A tryptophan on a loop of the target, a YdhG-like domain-containing protein from Eubacteriales, is the landmark of this site. The partner is a 93-residue minibinder. All structures and binding outcomes here are computed, and none has been checked by experiment.

Target: MVHVTLTERIPEVPRITTVDAYIAEYNGDIQERLKKLRKLILDCSPDITEKISWGMPTFVLRGNLVHFSAQKRHIGFHPAPSAIEAFTSRLSGYKYSKGTVQFPNDKPIPYDLVREMVQFRVLENTAKGKRTEVL

Starting binder: QDYYDDNVDVYVDLNAKEKYLDVDIYLKDNGGRTYSFRLYYEDYKVEADDPNIKYVDVYEDGDELFVDVYIEDNGVQDRVRFVVDLEELEKLQ

The starting binder pairs backbone with the target's N-terminal stretch and sets side chains against target Trp54 and nearby histidines. Each candidate is compared with the template, the best design so far.

Should the Tyr59Trp+Gln77Glu candidate bind worse than the starting template?

Result: No, it should bind better, and it becomes the template. On the binder's fifth strand, Trp59 keeps tyrosine's contact with target His74 using a larger ring. On the seventh, Glu77 still holds target Trp54 and adds a hydrogen bond to neighbouring Ser53. Either replacement could explain the gain.

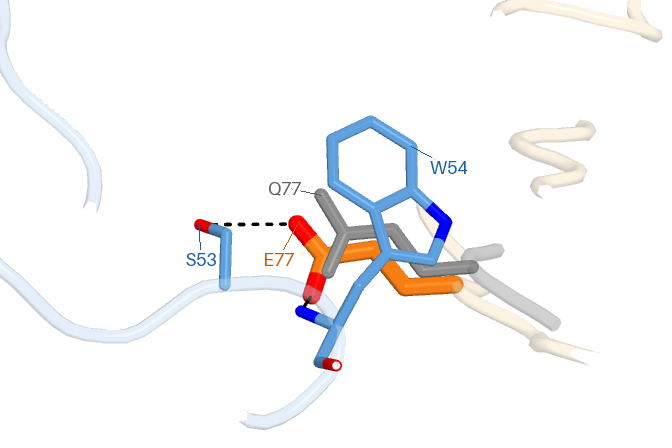
Gln77Glu beside target Ser53 and Trp54, with the old side chain gray, the new one orange and target residues blue. Throughout, dashed lines are the polar contacts of just the one model drawn; the text goes by what most predictions agree on, which may be fewer bonds.

Is predicted binding impaired by Ile53Leu?

Result: No, it is preserved, and the template stays. Both isomers rest against target Lys98 from a binder loop, so the position of the branch seems unimportant.

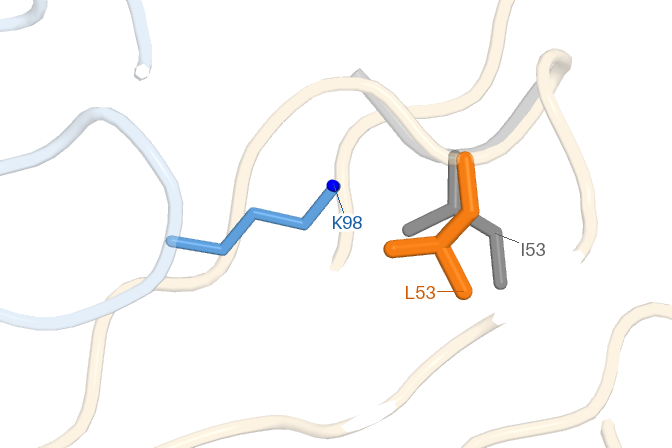
Ile53Leu beside target Lys98.

Does Glu77Arg make a weaker binder in the prediction?

Result: No, binding is about unchanged, so Glu77 remains. Arginine loses the hydrogen bonds to target Ser53 and Trp54 and approaches the like-charged Lys51, but still lies against Ser53 and Trp54. Negative charge here appears dispensable.

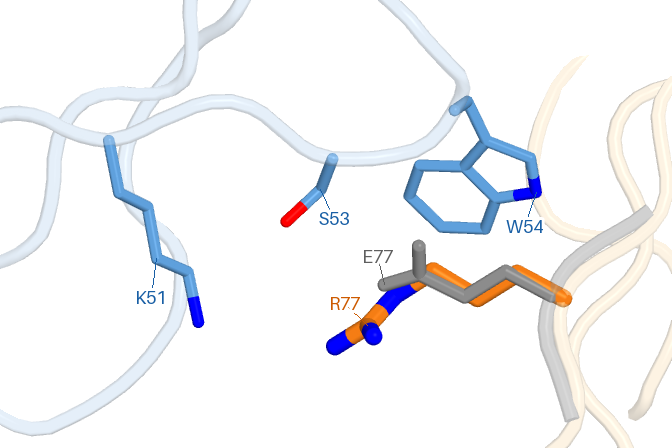
Glu77Arg with target Lys51, Ser53 and Trp54.

Suppose Tyr55Met were present. Would the binder be predicted to do worse?

Result: No, better, and this becomes the template. On the fifth strand, tyrosine touches target Trp54, His67, His78 and Gly99 and hydrogen-bonds to His67. Methionine gives up that bond, keeps the three ring contacts and reaches target Met56. This patch may suit a nonpolar side chain better than a hydroxyl, which is costly to take out of water.

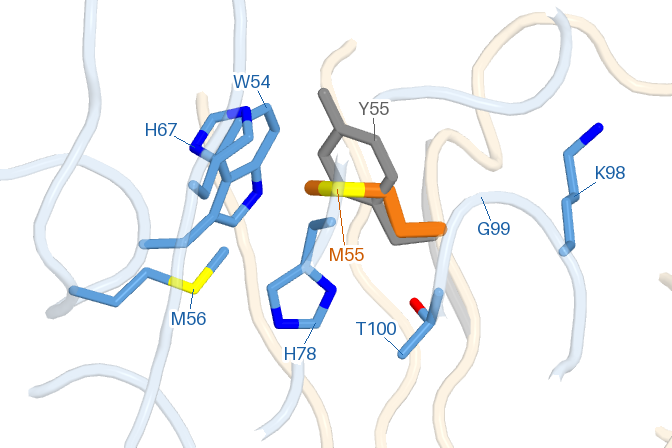
Tyr55Met among target Trp54, Met56, His67 and His78.

If only predicted improvements are kept, does Tyr70Phe+Arg81Lys+Val83Ala qualify?

Result: It qualifies; modelled binding goes up, and all three carry forward. Phe70, on the sixth strand, meets target Trp54, Met56 and His78 as tyrosine does, without the hydroxyl. On the seventh, Lys81 preserves arginine's contacts, including the salt bridge to target Glu8. Ala83 keeps its backbone pairing with target Thr5 but loses contact with Thr7. A less polar ring beside Trp54 may help, though no replacement is isolated.

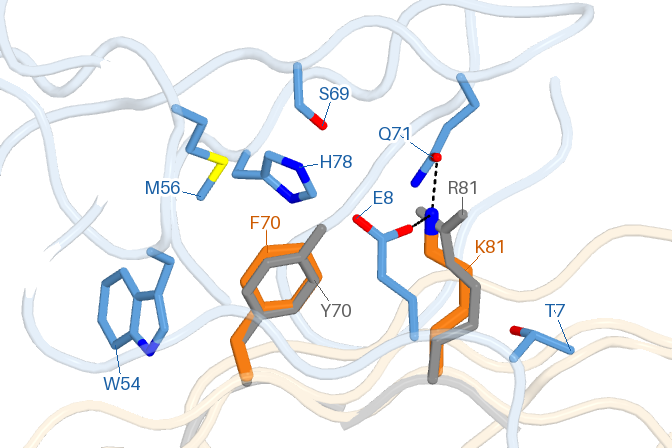
Arg81Lys and Tyr70Phe with target Thr7, Glu8, Trp54, Met56 and His78.

Does Asp61Glu weaken the modelled interaction?

Result: No, it is essentially unaffected, and Asp61 stays. This fifth-strand aspartate forms salt bridges with target Lys72 and Arg73, while the longer glutamate keeps only Lys72. One charged partner may suffice.

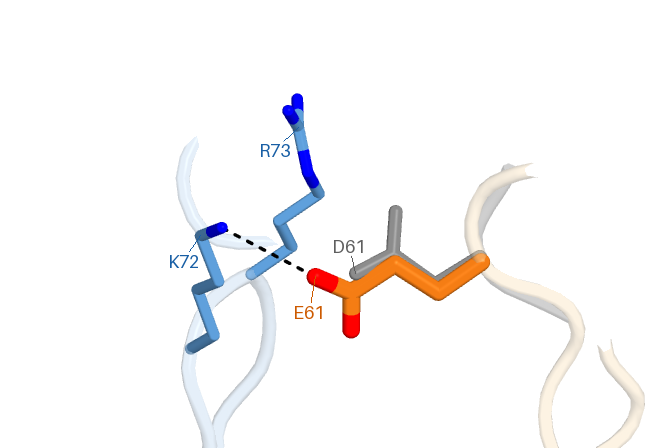
Asp61Glu with target Lys72 and Arg73.

Should the Asp57Glu candidate bind worse than the template?

Result: No, it should bind about the same, and the template stands. On the same strand, the longer acid keeps a hydrogen bond to target His74 and trades target Gln102 for Gln71, probably an even exchange.

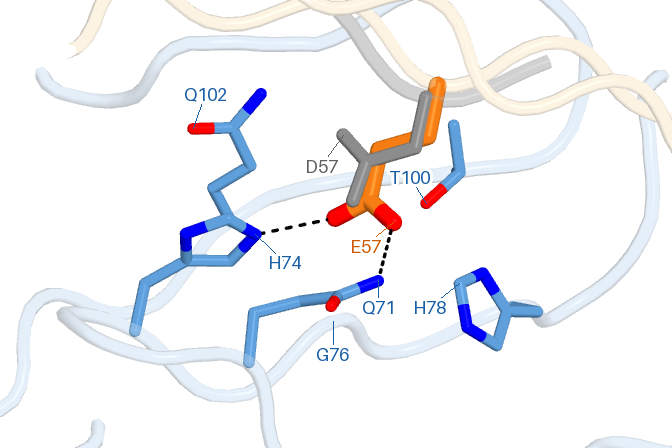
Asp57Glu among target Gln71, His74, Thr100 and Gln102.

Is predicted binding impaired by Arg79Trp+Val80Gln?

Result: Yes, severely, and the candidate is dropped. No reliable bound arrangement emerges, so the new contacts are unknown. In the template's seventh strand, Arg79 pairs backbone with target Ile10, lies against Trp54 and hydrogen-bonds to its backbone, while Val80 only grazes the target. A bulky ring may not fit at 79, or polar glutamine may unsettle the strand.

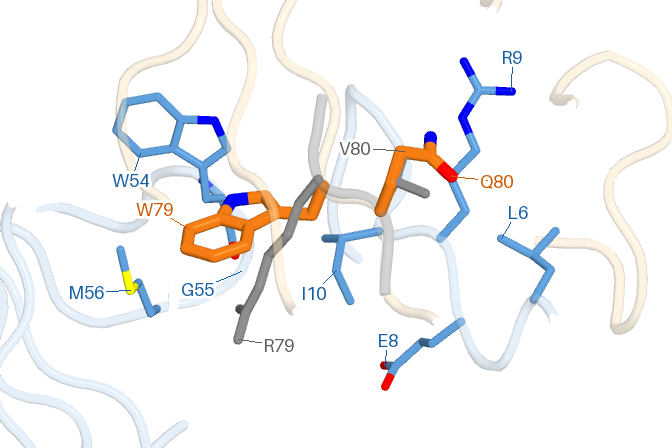
Arg79Trp and Val80Gln overlaid on the template's pose, near target Leu6, Glu8, Arg9, Ile10 and Trp54.

Does Tyr3Leu+Lys81Ile make a weaker binder in the prediction?

Result: No, binding is about unchanged, and neither is adopted. In the binder's N-terminal loop, Leu3 lies along target Leu6 to Glu8 much as tyrosine does. Ile81 loses the salt bridge to target Glu8 and the hydrogen bond to Gln71, but retains backbone pairing with Thr7 and Glu8. That pairing may matter more than the charge.

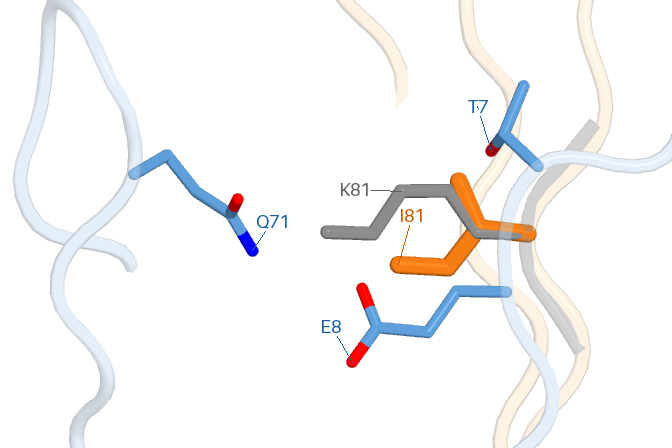
Lys81Ile with target Thr7, Glu8 and Gln71.

Suppose Ile71Val were present. Would predicted binding be poorer?

Result: No, about as good as before, so Ile71 stays. This sixth-strand residue hydrogen-bonds to target Trp54 through its backbone, which valine does too.

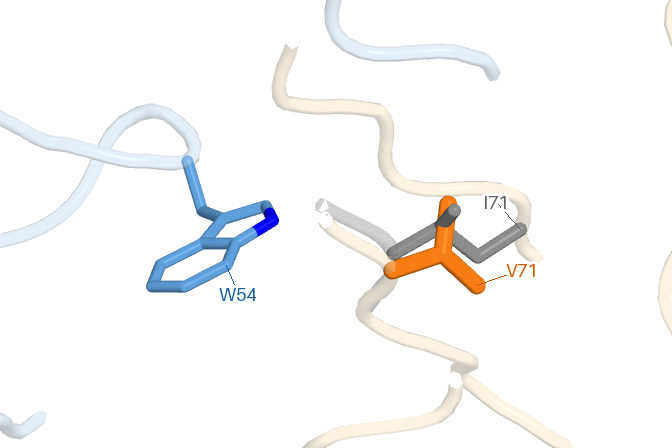
Ile71Val beside target Trp54.

Does Tyr26Val+Ala83Ser qualify as a predicted improvement?

Result: It doesn't; modelled binding is flat, and the template stays. Neither residue at position 26, on the binder's second strand, makes lasting contact with the target. Ser83 keeps alanine's backbone pairing with target Thr5, and its hydroxyl finds no partner on the target.

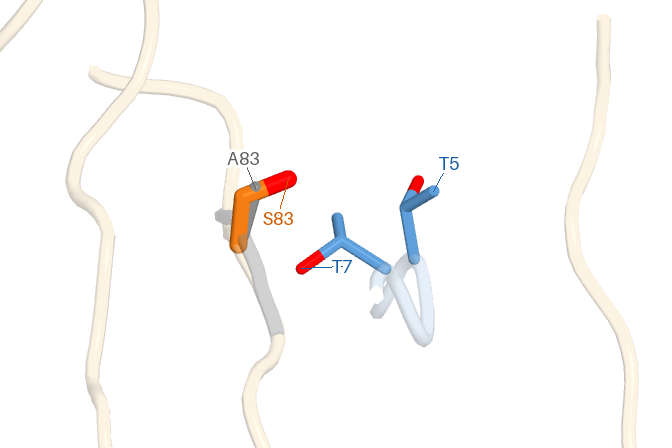
Ala83Ser with target Thr5 and Thr7.

Does Glu72Pro+Arg79Glu+Glu88Leu weaken the modelled interaction?

Result: Yes, greatly; the complex cannot be modelled with confidence, and the candidate is discarded. In the template, Glu72 and Arg79 both touch target Trp54, and Glu88, on the binder's helix, hydrogen-bonds to the backbone of target His3. Proline could distort the sixth strand, Glu79 reverses a charge near target Glu8, and leucine's side chain cannot hydrogen-bond. Any of these could contribute.

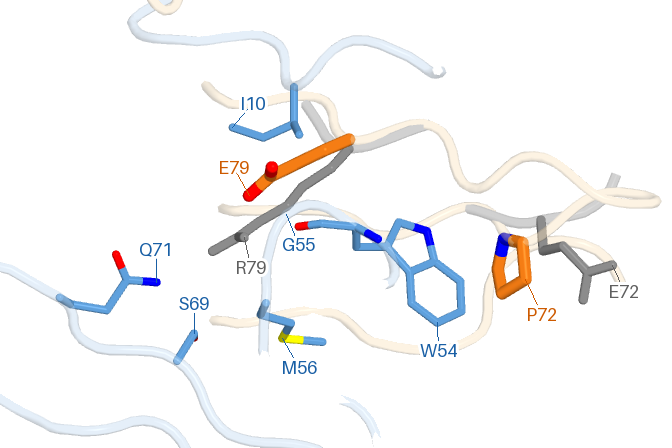
Arg79Glu and Glu72Pro overlaid on the template's pose, near target Ile10, Trp54 and Met56.

Should the Tyr4Lys+Glu77Gln+Ala83Ser candidate bind worse than the template?

Result: No, it should bind about the same, and it is not kept. The binder's loop residue Tyr4 only brushes target Leu6, and lysine makes no persistent contact. Ser83 again keeps its backbone pairing. Gln77 holds target Trp54 but loses Ser53, further suggesting that the Ser53 hydrogen bond is optional.

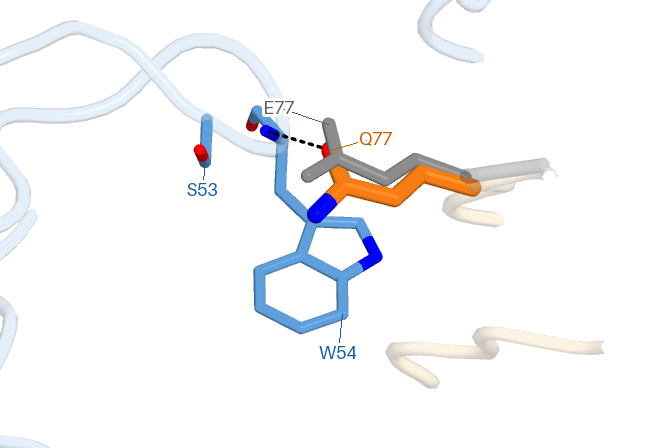
Glu77Gln with target Ser53 and Trp54.

Is predicted binding impaired by Phe70Tyr+Glu77His?

Result: Yes, impaired, so the template stays. Tyr70 returns a hydroxyl to the same target neighbours, Trp54, Met56 and His78. His77 touches target Trp54 and Glu12 but loses Ser53 and the hydrogen bond to Trp54. Since arginine loses both hydrogen bonds at no evident cost, the hydroxyl is a plausible cause, though histidine's shape could also matter.

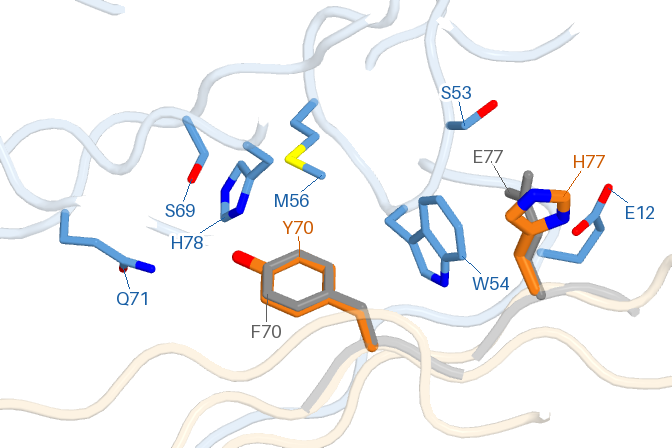
Phe70Tyr and Glu77His with target Glu12, Ser53, Trp54, Met56 and His78.

Does Lys54Met+Phe66Gly+Arg79Lys make a weaker binder in the prediction?

Result: Yes, weaker, and it is set aside. The binder's Met54 touches target Trp54 as lysine does. Gly66 loses a faint contact with target Thr7 and may destabilize the sixth strand. Lys79 keeps target Ile10 and gains a salt bridge to Glu8, but lets go of Trp54. That loss may matter, although the three effects cannot be separated.

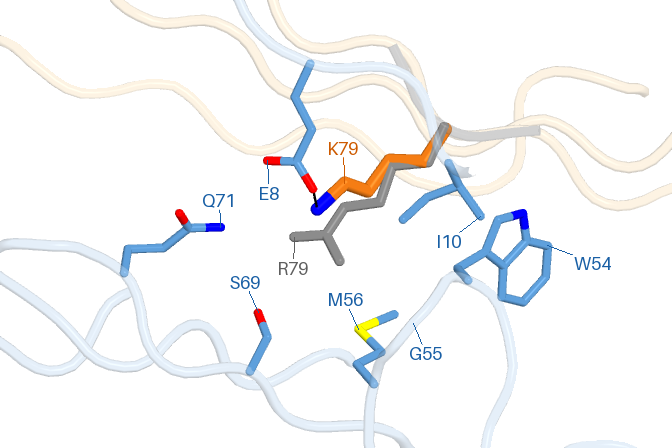
Arg79Lys with target Glu8, Ile10 and Trp54.

Suppose Met55Phe were present. Would predicted binding be poorer?

Result: No, about as good as before, and Met55 stays. Phenylalanine covers target Trp54, His67, His78 and Gly99, as methionine does in this template, and also touches Met56. A ring evidently fits, which suggests that tyrosine's drawback is its hydroxyl.

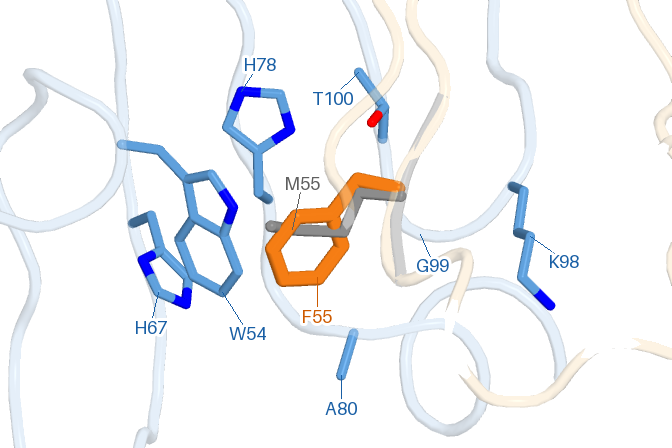
Met55Phe among target Trp54, His67, His78 and Gly99.

The best design overall carries Tyr55Met+Tyr59Trp+Tyr70Phe+Gln77Glu+Arg81Lys+Val83Ala. It is predicted to bind far better than the start, with a confidently modelled interface.

Final binder: QDYYDDNVDVYVDLNAKEKYLDVDIYLKDNGGRTYSFRLYYEDYKVEADDPNIKMVDVWEDGDELFVDVFIEDNGVEDRVKFAVDLEELEKLQ

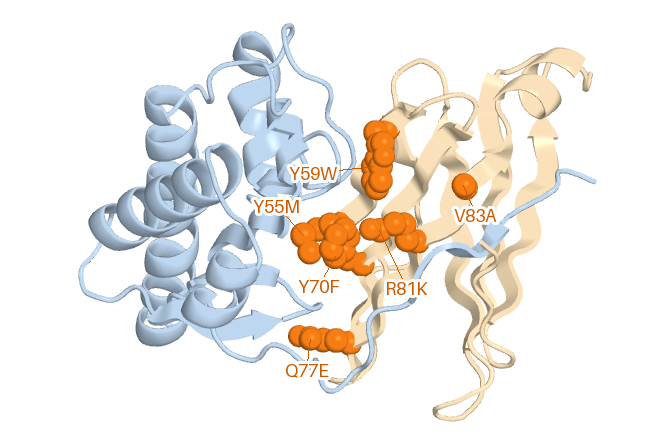
The final complex, with the target pale blue, the binder pale orange and side chains that differ from the start as orange spheres.

The predictions favor nonpolar side chains against the target's Trp54, Met56, His67 and His78: methionine or phenylalanine at binder position 55 and, less certainly, phenylalanine at 70. They also favor keeping Arg79 against target Trp54, since every candidate replacing it fares worse, though always with other replacements present.

Around this centre, the favored design sets Trp59 against target His74, while either acid serves at binder positions 57 and 61, facing the target's His74 and Lys72 respectively. Binder residues 79, 81 and 83 pair backbone with the target's N-terminal stretch, and the last two allow some side-chain variety. Position 77 accepts glutamate, glutamine or arginine. The predictions argue against tyrosine at 55 and probably 70, and, more tentatively, against proline or glycine in the strands that support the interface.